The target was a DUF5063 domain-containing protein from Cystobacterineae.

Target sequence: MTRKDILEAVKRFVGVLDEQSHIEDREGALRAALDRLALAYHFAAVPFDQTKHPDAPRADYWSLRECIAPLFPALGLYNEALHIVDKVGESELSIGDAIDDLTDIAMDLHSVLFRWENTSEEDALWHFRFGFETHWGLHLRSLQLYLHQRAF

Starting minibinder: MSEEEREENREELFELFIEFLEEVVDEDPEFKKFFKKYGDPQLPRIFRIIQKKFDKSDGDPEEQEEFIKFGVRHFLDDWKRQFERRKEYKEEQ

Predicted complex (target, then binder):
């Protein structure tokens, strides 16, 4: 994937969450967009841009959540394991929230889009990778398992 | 970067992380207890990822500090929302 392909993957995901989009199978489009984002991570390796850039604006979580939730009326809470890589067979359950997952991914990727347009491609890609490794990637993987079990 | 400079950066990272943790969790004793039991065990993974980026970076230490604050804040926000979901779910039972 090129840098243009990565940007298109981010825009595709954001477009699935746009209420003005006319998507017949929105959950199916979401599953495909999430797969493309996960693939894009492996091609987004860039050096850190040392230029001091302004911080990306932060969306209000609850305002964004209220915009997203009506697009997916059938999505809800689901079972998660509290620990995955340890406490095998002994991990407590946690409560996943599909709309929370979408909101967290969207907040982070809107910041990536801001940086792409207003700072640099390297700055945007570095934050895309950093966010995947530390925040929105885990939300993506948890949401993908939930969506898979819903569809099949 | 020298190994001594790397060690100093790691110590600064830990101090900054502790400051953020204390600001967020001290406001709610129930969340502090929950985070101590369930959230704290996940912190070494997040620190390792951040430290690997610093060890490979020739970047400005001030920028590295800003990224640490950003990453730690998101981690704590996720655990705070998990706590509230579990509390809310139990109250409805």
């Amino acid at each position: 994937m090129t840098r243009k392909d990565i940007l298109e993957a981010v825009k595709r995901f954001v477009g699935v969450l746009d209420e003005q989009s006319h998507i017949e199978d929105r959950e199916g489009a979401l599953r495909a967009a999430l797969d493309r984002l996960a693939l894009a991570y492996h091609f987004a390796a860039v050096p850190f841009d040392q230029t001091k850039h302004p911080d990306a604006p932060r969306a209000d979580y609850w305002s964004l959540r209220e915009c997203i939730a009506p697009l997916f009326p059938a999505l809800g809470l689901y079972n998660e394991a509290l620990h995955i890589v340890d406490k095998v067979g002994e991990s407590e359950l946690s409560i996943g929230d599909a709309i929370d997952d979408l909101t967290d991914i969207a907040m982070d990727l809107h910041s990536v889009l801001f940086r792409w347009e207003n700072t640099s491609e390297e700055d945007a890609l570095w934050h895309f990778r950093f966010g995947f490794e530390t925040h929105w990637g885990l939300h993506l993987r948890s949401l993908q398992l939930y969506l898979h079990q819903r569809a099949f | 970067m020298s190994e001594e400079e790397r060690e100093e950066n790691r110590e600064e990272l830990f101090e900054l992380f502790i400051e953020f943790l204390e600001e967020v969790v001290d406001e709610d004793p129930e969340f502090k207890k929950f985070f101590k039991k369930y959230g704290d065990p996940q912190l070494p993974r997040i620190f390792r990822i951040i430290q690997k980026k610093f060890d490979k970076s020739d970047g400005d230490p001030e920028e590295q500090e800003e990224f640490i604050k950003f990453g730690v804040r998101h981690f704590l926000d996720d655990w705070k929302r998990q706590f509230e979901r579990r509390k809310e779910y139990k109250e409805e039972q």

All structures and binding outcomes here were predicted by computer, not measured.

## Round 1

The binding prediction for K53M/G59V was a gain, making it the current lead. Lys53, in binder helix 2, had paired with target Glu133 but sat near the like-charged Arg129; methionine lay against both, plus Trp126 and Phe130. Val59 gave the following loop, where glycine had made no lasting contact, a purchase on target Phe48 and Trp126. Covering these aromatics probably helped, though neither substitution was tested alone.

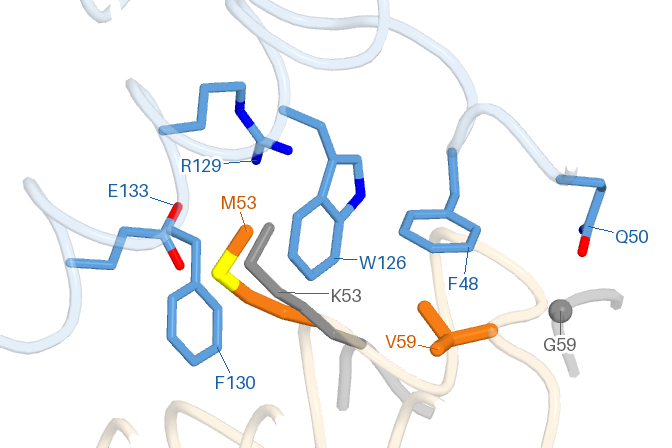
K53M/G59V beside target Phe48, Trp126, Arg129, Phe130 and Glu133, with old side chains gray, new ones orange and target residues blue. The close-ups each come from a single predicted structure, whose polar contacts are dashed; the discussion ignores those that don't recur across predictions.

## Round 2

According to the prediction, H74N bound better than the current lead, which it replaced. This helix 3 position lost its hydrogen bond to target His135, although the smaller asparagine still rested against the ring. The contacts did not explain the gain.

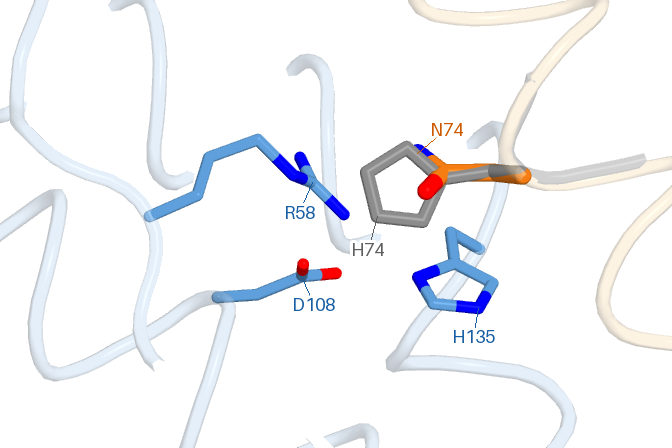
H74N with target Arg58, Asp108 and His135.

## Round 3

With R45K/R81V, the modelled hold became far looser, and the pair was dropped. Position 45 in helix 2 only grazed target Val85 with either side chain. In helix 3, valine gave up Arg81's contact with target Tyr61 and its salt bridge to Asp104, the likelier cause. Binder Arg85 also lost its bridge to target Asp100.

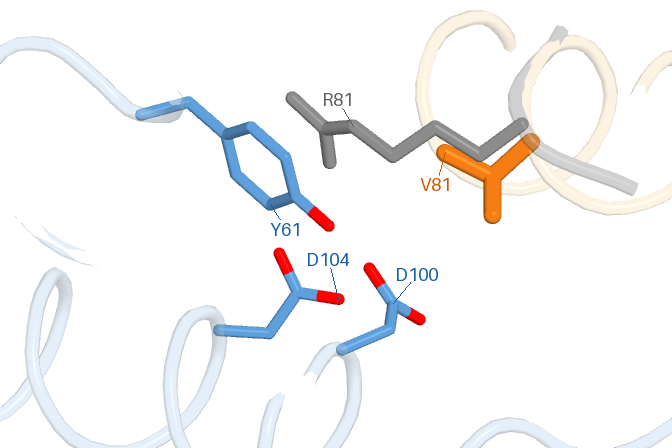
R81V with target Tyr61, Asp100 and Asp104.

## Round 4

I49E/R86I came out as a predicted loss and was not kept. In helix 2, Ile49 had leaned on target Glu133, which the like-charged glutamate hardly reached. In helix 3, Ile86 still met target Ile95 but could not make arginine's hydrogen bond to the Leu93 backbone. Either could have been responsible.

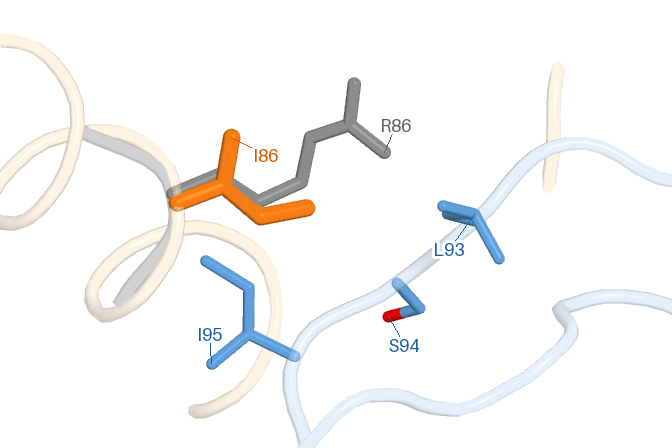
R86I with target Leu93, Ser94 and Ile95.

## Round 5

The Q42E/M53F variant was predicted to bind much like the current lead, which stayed. Glu42, in helix 2, traded glutamine's hydrogen bond to the target's Leu82 backbone for contact with His83. Phe53 covered the same target residues as methionine, suggesting room for a ring without a clear benefit.

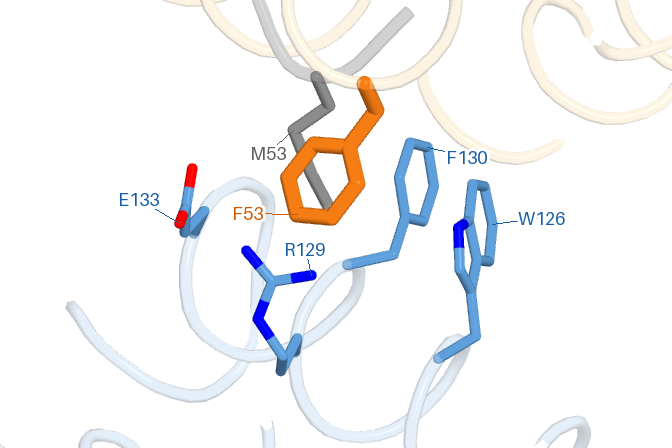
M53F with target Trp126, Arg129, Phe130 and Glu133.

## Round 6

S57T left the modelled hold about as tight and was not adopted. At the end of binder helix 2, threonine preserved serine's hydroxyl, along with the hydrogen bond and close fit to target Trp126.

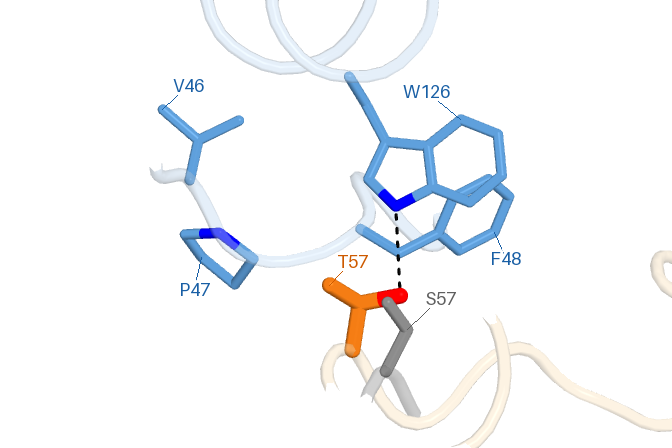
S57T with target Val46, Pro47, Phe48 and Trp126.

## Round 7

The prediction for S57K/D78Q was a loss, so the current lead stood. Lys57 abandoned serine's contacts with target Trp126. In helix 3, Asp78 had hydrogen-bonded to target His135 and His139 despite the nearby acid Asp104, whereas glutamine only brushed Thr134 and Leu138. The binder also shifted, plausibly because it had lost polar anchors on both helices.

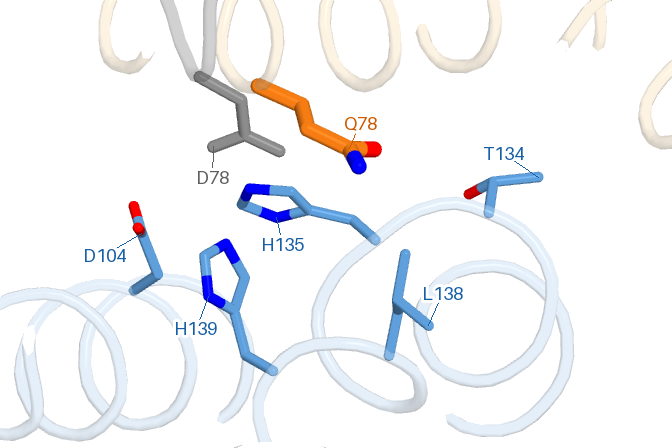
D78Q with target Asp104, Thr134, His135, Leu138 and His139.

## Round 8

F54A/R85L was predicted to bind far worse than the current lead and was discarded. Alanine removed a helix 2 ring that had rested on target Trp126. In helix 3, Leu85 touched target Trp62 and Asp100 but could replace neither arginine's salt bridge to Asp100 nor its hydrogen bond to the Ile95 backbone. The binder shifted position, and either substitution may have contributed.

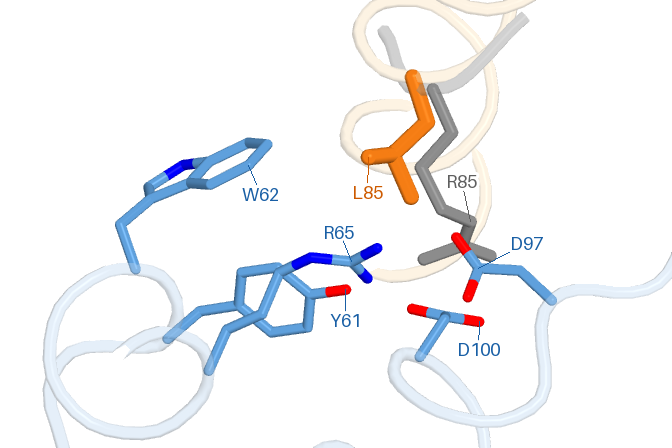
R85L with target Tyr61, Trp62, Arg65, Asp97 and Asp100, the old binder overlaid on the new pose.

## Round 9

With M53K/F67L, the computed hold was essentially unchanged, as was the current lead. Lys53 regained its salt bridge to target Glu133 and its unfavorable neighbor Arg129. Leu67, in helix 3, kept target Trp126 and Phe130 but lost phenylalanine's reach to Phe48 and His127. This tolerance of lysine hinted that Val59 had mattered more in round 1.

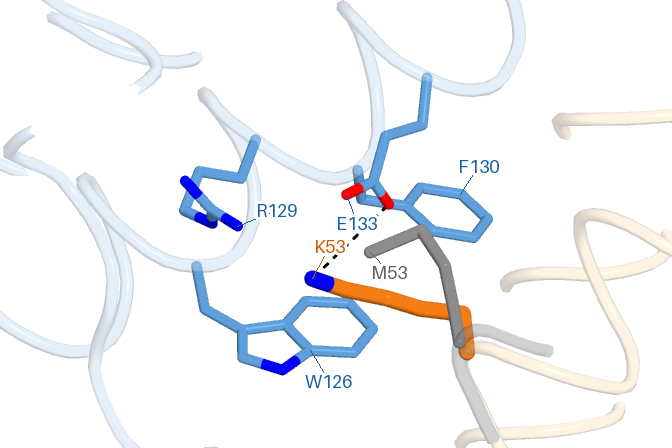
M53K with target Trp126, Arg129, Phe130 and Glu133.

## Round 10

The prediction for Q42E alone was no real change, and it was set aside. Glutamate again exchanged the hydrogen bond to the target's Leu82 backbone for contact with His83, this time near the like-charged Asp86. That bond appeared dispensable.

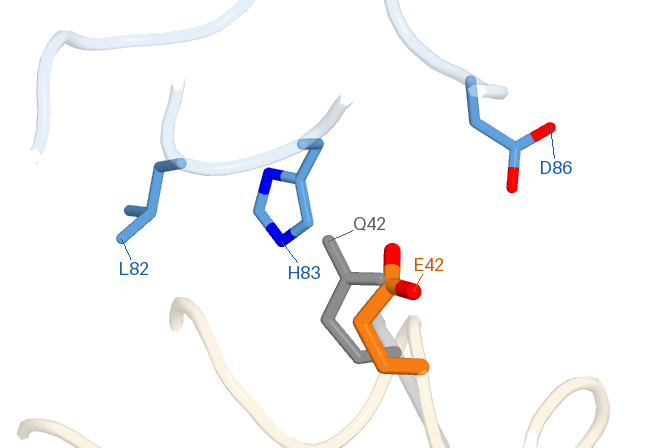
Q42E with target Leu82, His83 and Asp86.

## Round 11

According to the prediction, R85E bound far worse than the current lead, and it was rejected. Glutamate found a salt bridge to target Arg65, but lost arginine's links to Asp100 and the Ile95 backbone and put negative charge beside Asp97. As the leucine variant had hinted, this acidic patch seemed to need a long, positive hydrogen-bond donor.

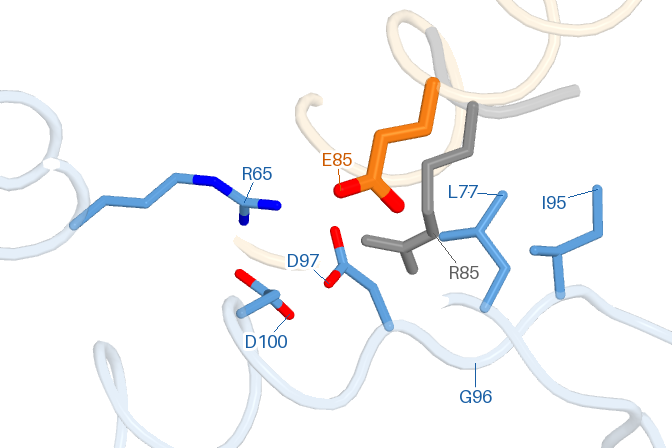
R85E with target Arg65, Ile95, Asp97 and Asp100.

## Round 12

R81Q loosened the modelled hold and was not carried forward. Shorter and uncharged, glutamine lost the salt bridge to target Asp104 and only skimmed Tyr61, Trp62 and Asp100. Polarity alone apparently could not stand in for arginine.

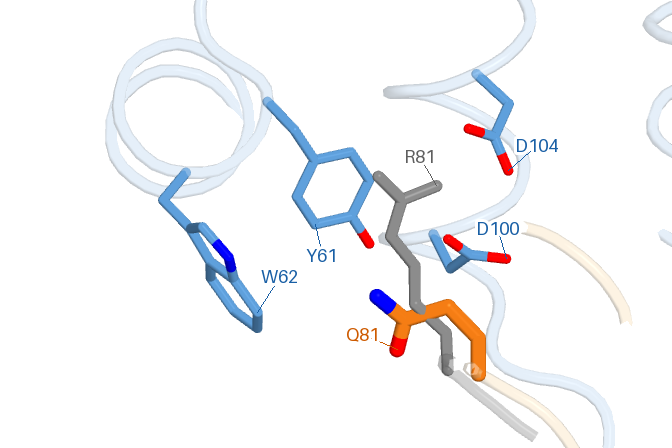
R81Q with target Tyr61, Trp62, Asp100 and Asp104.

## Round 13

R81V alone was a large predicted loss and was dropped. Valine touched target Asp100 instead of Tyr61 and Asp104, and binder Arg85 lost its hydrogen bond to the target's Ile95 backbone. This substitution was enough to account for round 3. It may have fared worse than glutamine because it also unsettled its neighbors.

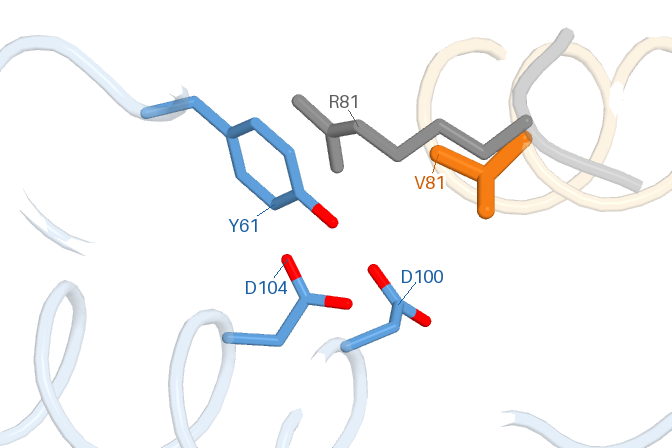
R81V with target Tyr61, Asp100 and Asp104.

## Round 14

The E63R/G71A variant was predicted to bind better and became the current lead. Early in helix 3, Glu63 had met only target Phe48. Arginine kept that contact, added Lys52 and hydrogen-bonded to the backbone of Asp49, Gln50 and Thr51 in the same target loop. Further along the helix, Ala71 reached target Phe130 where glycine had no stable contact, and alanine generally suits helices better. Their shares of the gain were not separated.

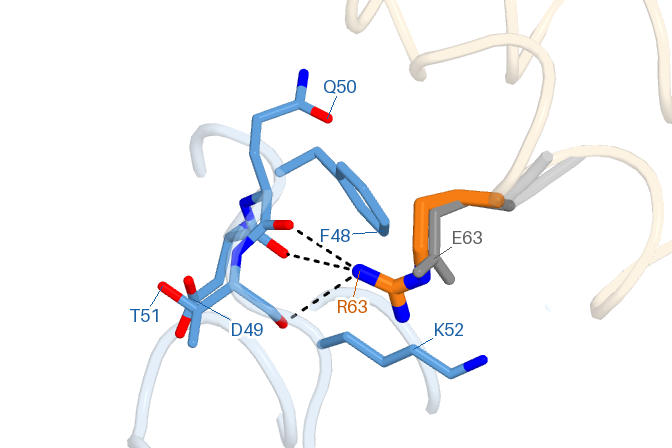
E63R with target Phe48, Asp49, Gln50, Thr51 and Lys52.

## Round 15

With D78N/R86L, the modelled hold became far looser, so the current lead remained. Asn78 kept the hydrogen bonds to target His135 and His139 and removed the like charge near Asp104. Leu86 lost arginine's salt bridge to target Glu92, its bond to the Leu93 backbone and its contact with Ile95. That pointed to position 86, consistent with round 4, although losing Asp78's charge could also have mattered.

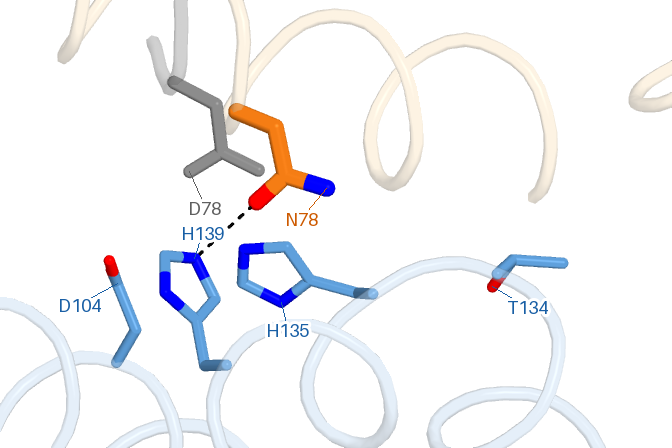
D78N with target Asp104, Thr134, His135 and His139.

## Round 16

The prediction for D60P was no appreciable change, and it was not kept. In the binder loop between helices 2 and 3, aspartate had scarcely met target Gln50, while proline nestled against Gln50 and Phe48. Binder Arg63 lost its bond to the target's Thr51 backbone, perhaps offsetting this.

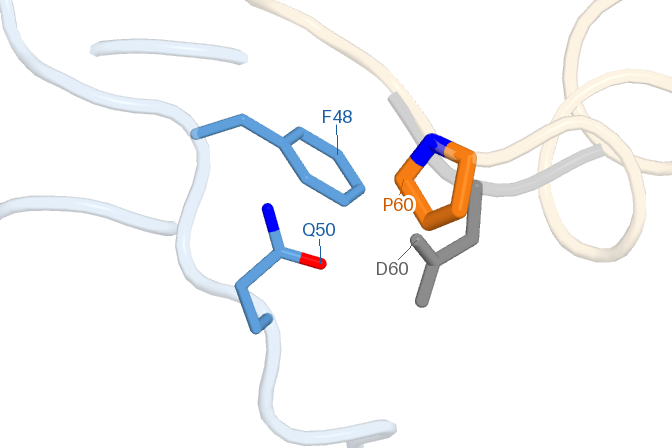
D60P with target Phe48 and Gln50.

## Round 17

Retried on the current lead, S57T was predicted to bind about as well and was again left out. Threonine retained the hydrogen bond to target Trp126 and added contact with Pro47 and Phe48, while binder Met53 slipped off target Glu133. Either small hydroxyl side chain seemed to serve.

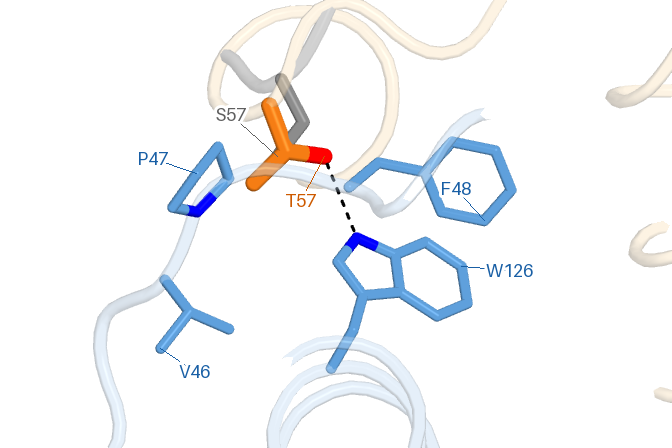
S57T with target Val46, Pro47, Phe48 and Trp126.

## Round 18

F67L alone left the computed hold much the same and was not adopted. Leucine stayed against target Phe48 and Trp126 but lost His127 and Phe130. Binder Phe54 picked up contact with target Phe130, possibly compensating.

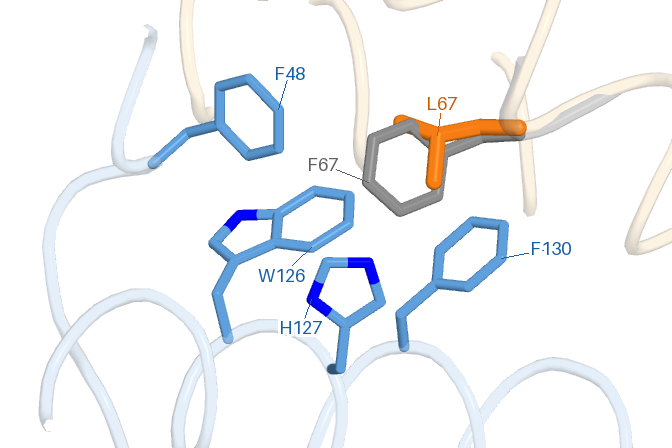
F67L with target Phe48, Trp126, His127 and Phe130.

## The final design

The best design overall came from round 14 and carried K53M/G59V/E63R/G71A/H74N. It was predicted to bind far better than the start, with a confidently modelled interface.

Final sequence: MSEEEREENREELFELFIEFLEEVVDEDPEFKKFFKKYGDPQLPRIFRIIQKMFDKSDVDPERQEEFIKFAVRNFLDDWKRQFERRKEYKEEQ

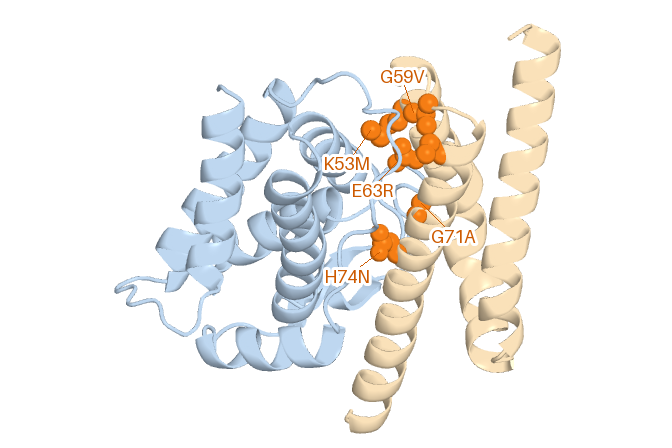
The final complex, with the target pale blue, the binder pale orange and the side chains that differ from the start as orange spheres.

## What the target wanted

The predictions most clearly favored arginines on binder helix 3, facing the target's acids: Arg81 for Asp104, Arg85 for Asp100 and the Ile95 backbone, and, on less direct evidence, Arg86 for Glu92 and the Leu93 backbone. Every variant replacing one of these with a neutral or acidic residue was predicted to bind worse.

They also favored nonpolar cover for target Phe48, Trp126 and Phe130, supplied by binder Met53, Phe54, Val59, Phe67 and Ala71, with some latitude at 53 and 67. Arg63, arriving together with Ala71, suited the backbone of the target's Asp49–Thr51 loop. Near target His135, asparagine was preferred to histidine at binder position 74, and Asp78 bonded to His135 and His139. Position 57 accepted serine or threonine against target Trp126, while positions 42 and 60 tolerated the changes tried.

Beyond losing the arginines, the predictions argued against lengthening the short polar residues at 57 and 78, though these were only lengthened together.